Scientist: How does a binder grip a patch where acidic side chains, which are costly to strip of water, lie among greasy ones? The target is a GIY-YIG domain-containing protein from Alphaproteobacteria, and the binder is a nanobody, numbered sequentially along its chain.

Target: MKTTIEKTSDLPNLPGAYALVMDLLAPLALPNGERLAPGLYVYAGSARGPGGIRARCGRHVKSAKSVRWHIDRLTNAAGVRAVAAFPDGTECAIADHLIADHGAETPVPGFGSSDCRHCLSHLLKLPAAFDVTGAADLIATACGGSESVIWRCPPTPG

Starting nanobody: QVQLVESGGGSVQAGGSLRLSCAASGVTSSIYQMGWFRQAPGKQREFVAAIAVNSGNTYYADSVKGRFTITRDNAKNTMYLQMDSLKPEDTAVYYCNALIRVAPGRTELYWGQGTQVTVSS

The two are predicted to dock like this:
């Protein structure tokens, strides 16, 4: 079951997993010496704190945040183009599905997964054949054998 | 049963070279990515290098870029790490890993037992 929403304030106020779709247009240096090439990235995360997925993803979607985590550098640089939310889901299931069936790679092993025994990385780079629309649709349908909620960033006013 | 076996570790003086190998056996399905991590005494395990099997894309930690080269022999399921211009700070136990398909939509991460690299000043 996929539900499309128009505002991030409509994301579930529930614990679970989420995926952020980001389209990086220029190279980005990370503080621990890693470098990201341009490309389409997915960050698989979890939210268990107050406000759940809604609060966590609402923060990720904000532009020009004070950097607290390595993911903030990427979300500030690329912007969040889509969010897929999975109440009661896991970030490892999102990563597994993208790698096993859809050609995703982990250019920064260990990113966001230091506490995870299963995943090599929670930051994934999609093959060049994907665009933002295709990635968002894929994550919403392929990763959520249960209910999913998808938000897409509105087009820039022209 | 999947097994990863590292070899090629040893002692070398600063500025020297070593070549590590990682042979994967018992693999009955797709390997998506192979790579190397290292752990020095008292430090957390850190990423060194990786190779994506299907694309051939390679990824390196900045601390080793330009000095280390990862390659893979597709026919033998063996990955290599050529380490040149070695420094004392490269001293660590080096672990290979492989990310392998175990079912539709499912992967597992396998680790070797590690090989010691010691670089003397």
């Amino acid at each position: 079951m996929k539900t499309t929403i128009e505002k991030t304030s409509d994301l579930p106020n529930l614990p679970g997993a989420y995926a952020l779709v980001m389209d990086l247009l220029a190279p980005l240096a990370l503080p621990n010496g890693e470098r990201l090439a341009p490309g389409l990235y997915v960050y698989a995360g979890s939210a268990r704190g107050p406000g759940g997925i809604r609060a966590r993803c609402g923060r990720h979607v904000k532009s020009a945040k004070s950097v607290r985590w390595h993911i903030d550098r990427l979300t500030n640089a690329a912007g969040v183009r889509a969010v897929a939310a999975f109440p009661d889901g896991t970030e490892c299931a999102i990563a597994d599905h993208l790698i096993a069936d859809h050609g995703a790679e982990t250019p920064v092993p260990g990113f966001g997964s230091s506490d995870c025994r299963h995943c090599l990385s929670h930051l994934l780079k999609l093959p060049a054949a994907f665009d933002v629309t295709g990635a968002a649709d894929l994550i919403a349908t392929a990763c959520g054998g249960s209910e999913s909620v998808i938000w897409r960033c509105p087009p820039t006013p022209g | 049963q999947v097994q990863l076996v590292e070899s090629g570790g040893g002692s070398v003086q600063a500025g020297g070279s070593l070549r590590l190998s990682c042979a994967a056996s018992g693999v009955t399905s797709s390997i998506y990515q192979m790579g190397w991590f290292r752990q020095a005494p008292g430090k957390q395990r850190e990423f060194v290098a990786a190779i994506a099997v299907n694309s051939g894309n390679t990824y390196y930690a900045d601390s080793v870029k330009g000095r280390f080269t990862i390659t893979r022999d597709n026919a033998k399921n063996t990955m290599y790490l050529q380490m040149d211009s070695l420094k004392p700070e490269d001293t660590a136990v080096y672990y290979c890993n492989a990310l392998i398909r175990v079912a539709p939509g499912r992967t597992e991460l396998y680790w070797g037992q590690g090989t010691q690299v010691t670089v003397s000043s």

Colleague: It has to offer polar partners and nonpolar surface side by side. The site spans a target helix bearing Asp96, Ile99 and Ala100, and loops bearing Glu105, Thr106, Pro109 and Leu120. All structures and outcomes here are model predictions, plausible but untested.

Scientist: Is binding impaired by N57V, in CDR2?

Colleague: Yes, severely, the model predicts. The binder's Asn57 hydrogen-bonds to target Glu105, and the valine mutant has no reliable pose. Valine cannot donate that bond, which probably leaves the carboxylate poorly satisfied.

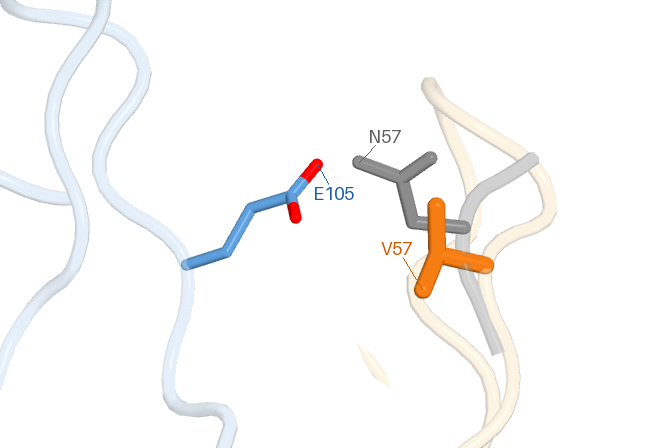
N57V near target Glu105, with the old side chain gray, the new one orange and target residues blue. Here and below, any dashes link polar atoms that lie close in one sampled model; the text follows the consensus of the predictions, so the two can differ.

Scientist: Does Y59F in CDR2, with L109T in CDR3, improve binding?

Colleague: No, predicted binding is far worse, with no dependable pose. Binder Tyr59 hydrogen-bonds to target Glu105 and rests on Pro107, while binder Leu109 covers target Leu120. Phenylalanine lacks the hydroxyl and threonine offers less greasy surface; either could be responsible.

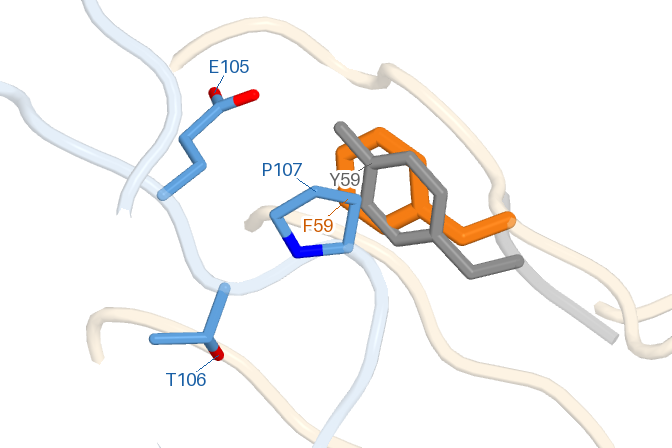
Y59F with target Glu105, Thr106 and Pro107.

Scientist: How would Q33M in CDR1, plus G105S in CDR3, change the interaction?

Colleague: They would weaken it greatly, by prediction, and the pose becomes uncertain. Binder Gln33 hydrogen-bonds to the backbone and side chain of target Thr106, which methionine cannot replicate. Binder Gly105 only grazes the target helix, so serine's part is unclear.

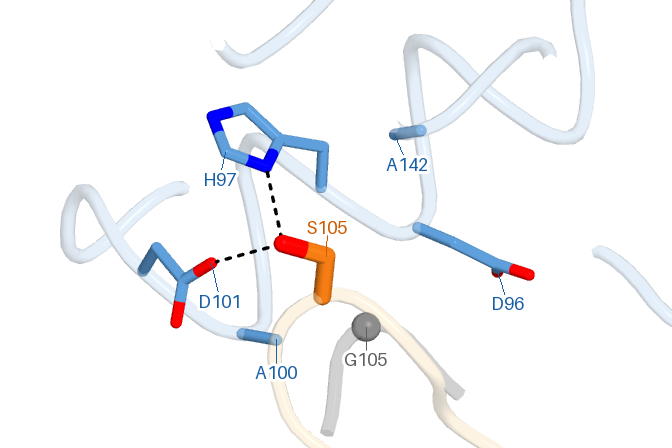
G105S with target Asp96, His97, Ala100 and Asp101.

Scientist: Does S55Y, in CDR2, leave affinity intact?

Colleague: No, predicted affinity drops steeply. Binder Ser55 also hydrogen-bonds to target Glu105, and with tyrosine the model finds no convincing pose. The hydroxyl survives, but probably reaches too far on its bulky ring.

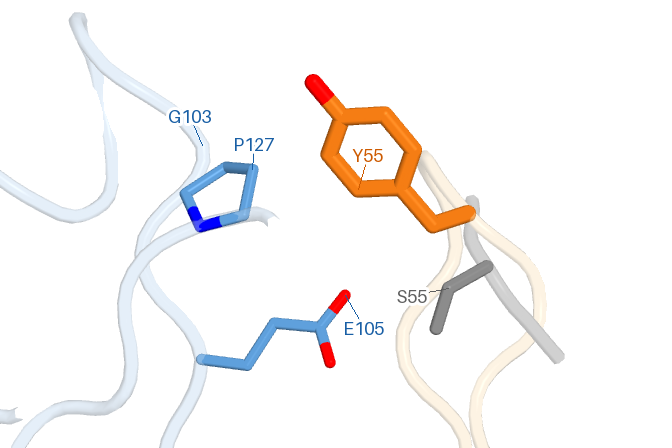
S55Y with target Gly103, Glu105 and Pro127.

Scientist: Is binding impaired by R101G, in CDR3?

Colleague: Not at all; it is predicted to be enhanced, and this mutant becomes the running best. Neither residue touches the target steadily, and binder Thr107 even loses its backbone hydrogen bond to target His118. The contacts don't explain the gain, though glycine may let the loop settle differently.

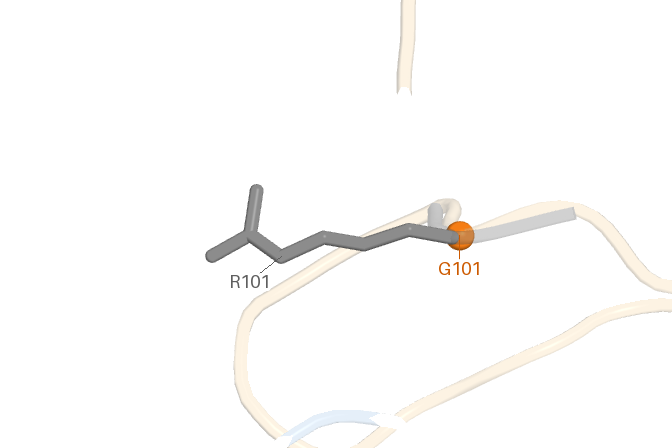
R101G, with no target residue close enough to draw.

Scientist: Does adding N54R in CDR2 and L99I in CDR3 improve binding?

Colleague: Yes, in the prediction, and both carry forward. The binder's Leu99 touches target Ile99, whereas its new isoleucine also reaches target Leu120. Binder Tyr59 now packs against target Glu105, and the bond to target His118 returns. Binder position 54 has no lasting contact either way. Better nonpolar fit is plausible, but neither edit is isolated.

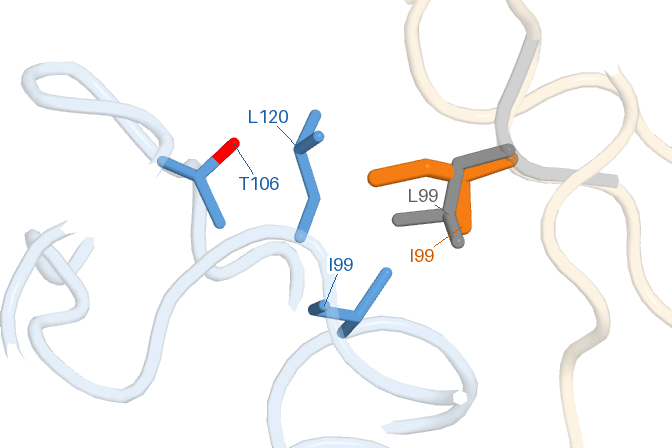
L99I with target Ile99, Thr106 and Leu120.

Scientist: How would Y32L and Q33Y, both in CDR1, change the interaction?

Colleague: They are expected to weaken it drastically, leaving no trustworthy pose. Binder Tyr32 lies against target Ile99 and Ala100, hydrogen-bonding to the latter's backbone. Leucine cannot make that bond, and a ring replacing binder Gln33 probably disrupts the pairing with target Thr106.

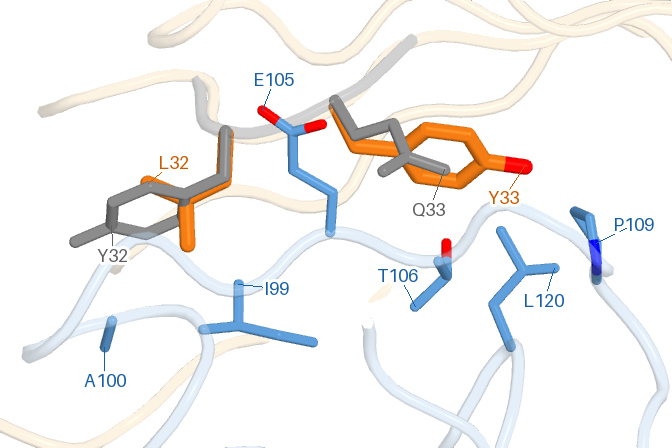
Q33Y and Y32L laid onto the earlier design's pose, with target Ile99, Ala100, Glu105 and Thr106.

Scientist: Does S30P, in CDR1, leave affinity intact?

Colleague: Yes, predicted affinity is about the same. Neither serine nor proline holds a target contact, and the loop seems to tolerate the stiffer residue. The running best stands.

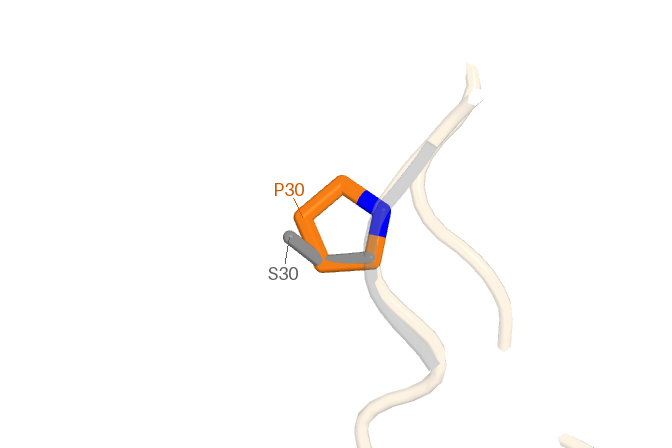
S30P, with no target residue near enough to show.

Scientist: Is binding impaired by Q33H with G105N?

Colleague: Yes, heavily, in the model. Binder His33 leans on target Glu105 and gives up glutamine's bonds to Thr106. Binder Asn105 gains a hydrogen bond to target His97, but contacts to target Ala100's backbone and Ile99 are lost. Every mutant replacing Gln33 so far fares badly, which implicates it, although each carries another edit.

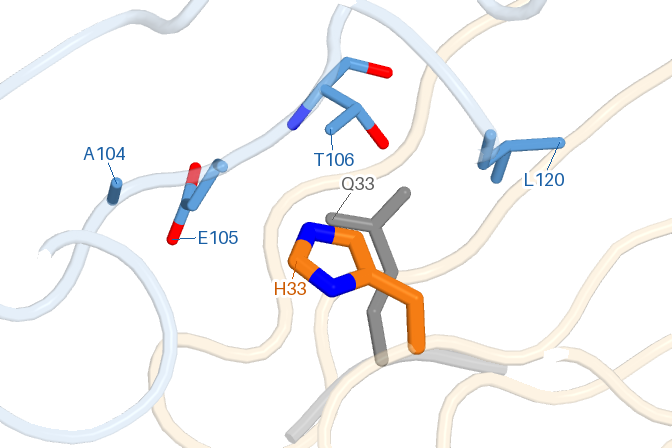
Q33H with target Ala104, Glu105, Thr106 and Leu120.

Scientist: Does A103S with T107S, both in CDR3, improve binding?

Colleague: No, they make predicted binding worse. Binder Ser107 keeps threonine's hydrogen bond to target Asp96 and its backbone bond to His118, and binder position 103 still has no steady contact. Threonine's methyl might help shape the loop, but the contacts give no explanation.

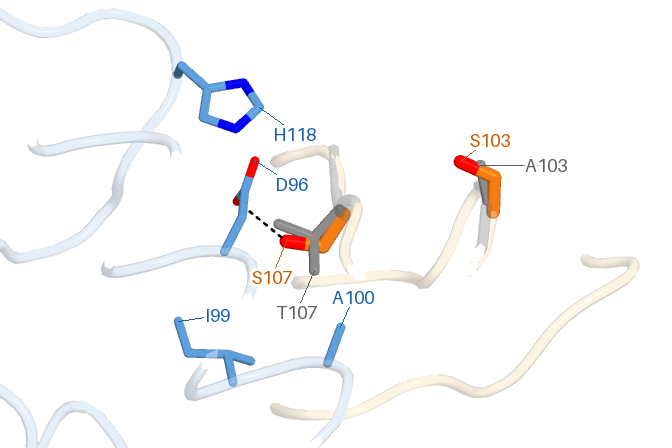
T107S and A103S with target Asp96, Ile99, Ala100 and His118.

Scientist: How would Y32L with Y59W change the interaction?

Colleague: They likely wouldn't change it, and neither is kept. Binder Leu32 still touches target Ile99 but loses Ala100. Binder Trp59 packs on target Glu105 and Pro107 without tyrosine's hydrogen bond. Binder Thr107 gains packing on the helix, perhaps compensating. So neither tyrosine looks indispensable, which points to Q33Y in the earlier CDR1 pair.

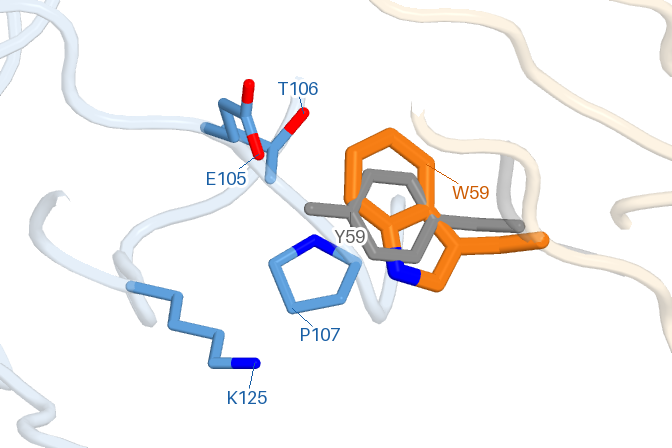
Y59W with target Glu105, Thr106, Pro107 and Lys125.

Scientist: Does T107I with E108Q, in CDR3, leave affinity intact?

Colleague: Yes, computed affinity holds, and the running best is unchanged. Binder Ile107 gives up threonine's bonding to target Asp96 and His118, but bonds to Asp96 through its backbone and packs against Asp96 and Ile99. Packing may offset the polar loss. Binder position 108 only brushes target His118 either way.

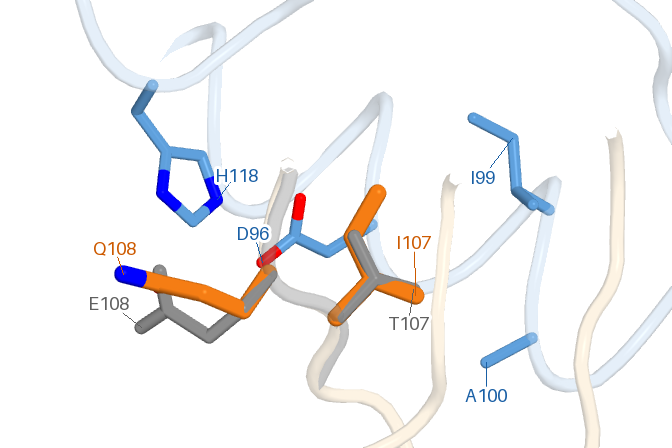
T107I and E108Q with target Asp96, Ile99, Ala100 and His118.

Scientist: Is binding impaired by A52D in CDR2 with G105R?

Colleague: No, it is predicted to be preserved, though neither edit is adopted. Binder Asp52 packs against target Glu105 as alanine does, but brings like charges together. Binder Arg105 settles on target His97, and binder Arg54 bonds to the backbone of target Ile99 and Ala104, while Tyr32 loses its hydrogen bond. Gains and losses may cancel.

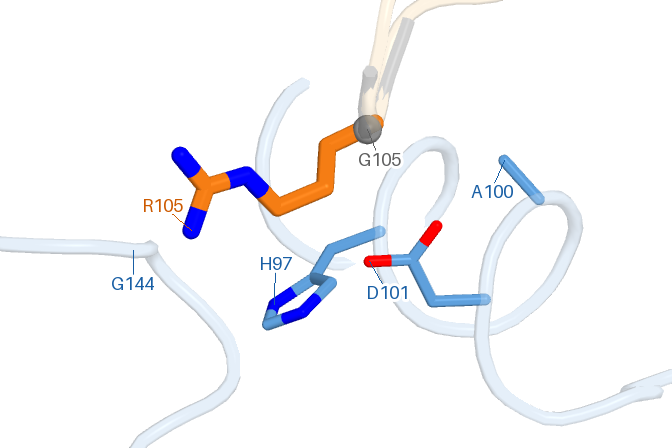
G105R with target His97, Ala100, Asp101 and Gly144.

Scientist: Does S30P with V53T, in CDR2, improve binding?

Colleague: Yes, the model says so, and this is the new running best. Neither position contacts the target steadily, before or after. Elsewhere, binder Arg54 bonds to target Ile99's backbone and binder Thr107 packs on target Ile99 and Ala100, while the binder's Tyr32 loses its hydrogen bond and Tyr59 its packing on target Glu105. Since S30P alone is neutral, V53T or the combination probably shifts the loops.

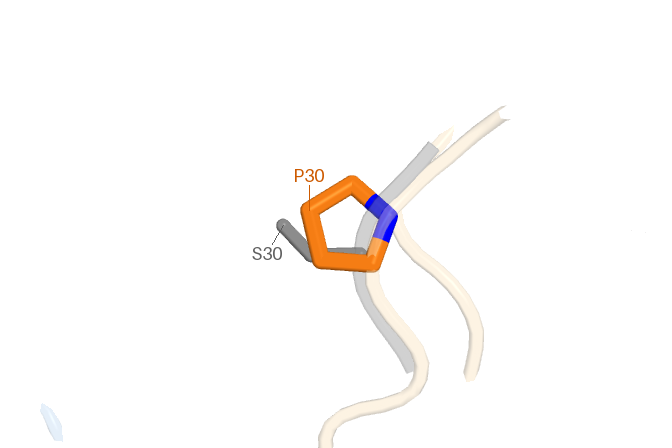
S30P, which has no target residue within drawing range.

Scientist: How would N57R with I99L change the interaction?

Colleague: They would weaken it sharply, by prediction, so neither is retained. Binder Arg57 trades asparagine's hydrogen bond for a salt bridge with target Glu105. Binder position 99 shifts from target Leu120 to target Ile99, and binder Thr107 loses its helix packing. Arginine may be too long here, or the lost packing may dominate.

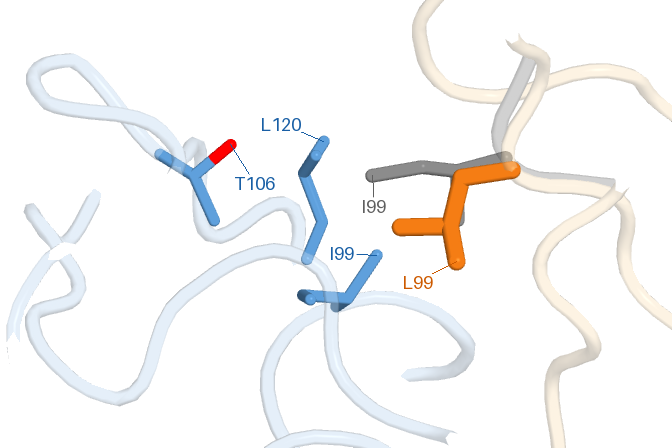
I99L with target Ile99, Thr106 and Leu120.

Scientist: Which design is best overall?

Colleague: The one carrying S30P, V53T, N54R, L99I and R101G. It has a confidently modelled interface and is predicted to bind far better than the start.

Final nanobody: QVQLVESGGGSVQAGGSLRLSCAASGVTSPIYQMGWFRQAPGKQREFVAAIATRSGNTYYADSVKGRFTITRDNAKNTMYLQMDSLKPEDTAVYYCNAIIGVAPGRTELYWGQGTQVTVSS

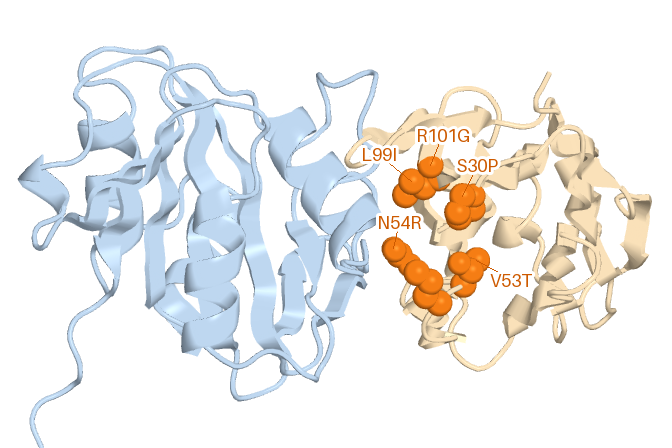
The final complex, with the target pale blue, the binder pale orange and side chains that differ from the start as orange spheres.

Scientist: So what does this target want from a binder?

Colleague: The predictions favor compact hydrogen-bond donors, the binder's Ser55 and Asn57, around target Glu105, and binder Gln33 paired with target Thr106. They favor nonpolar cover for target Leu120 and Pro109, supplied by binder Ile99 and Leu109 and framework Phe37, Phe47 and Trp111. Binder position 59 suits an aromatic that keeps a polar group, 32 a large hydrophobic side chain, and 107 a branched one against the helix, which Arg54 also reaches. Gly101 helps without steady contact. The predictions disfavor replacing Gln33 or putting bulky or greasy residues at 55 and 57, and a new salt bridge alone is no promise of a gain in predicted affinity.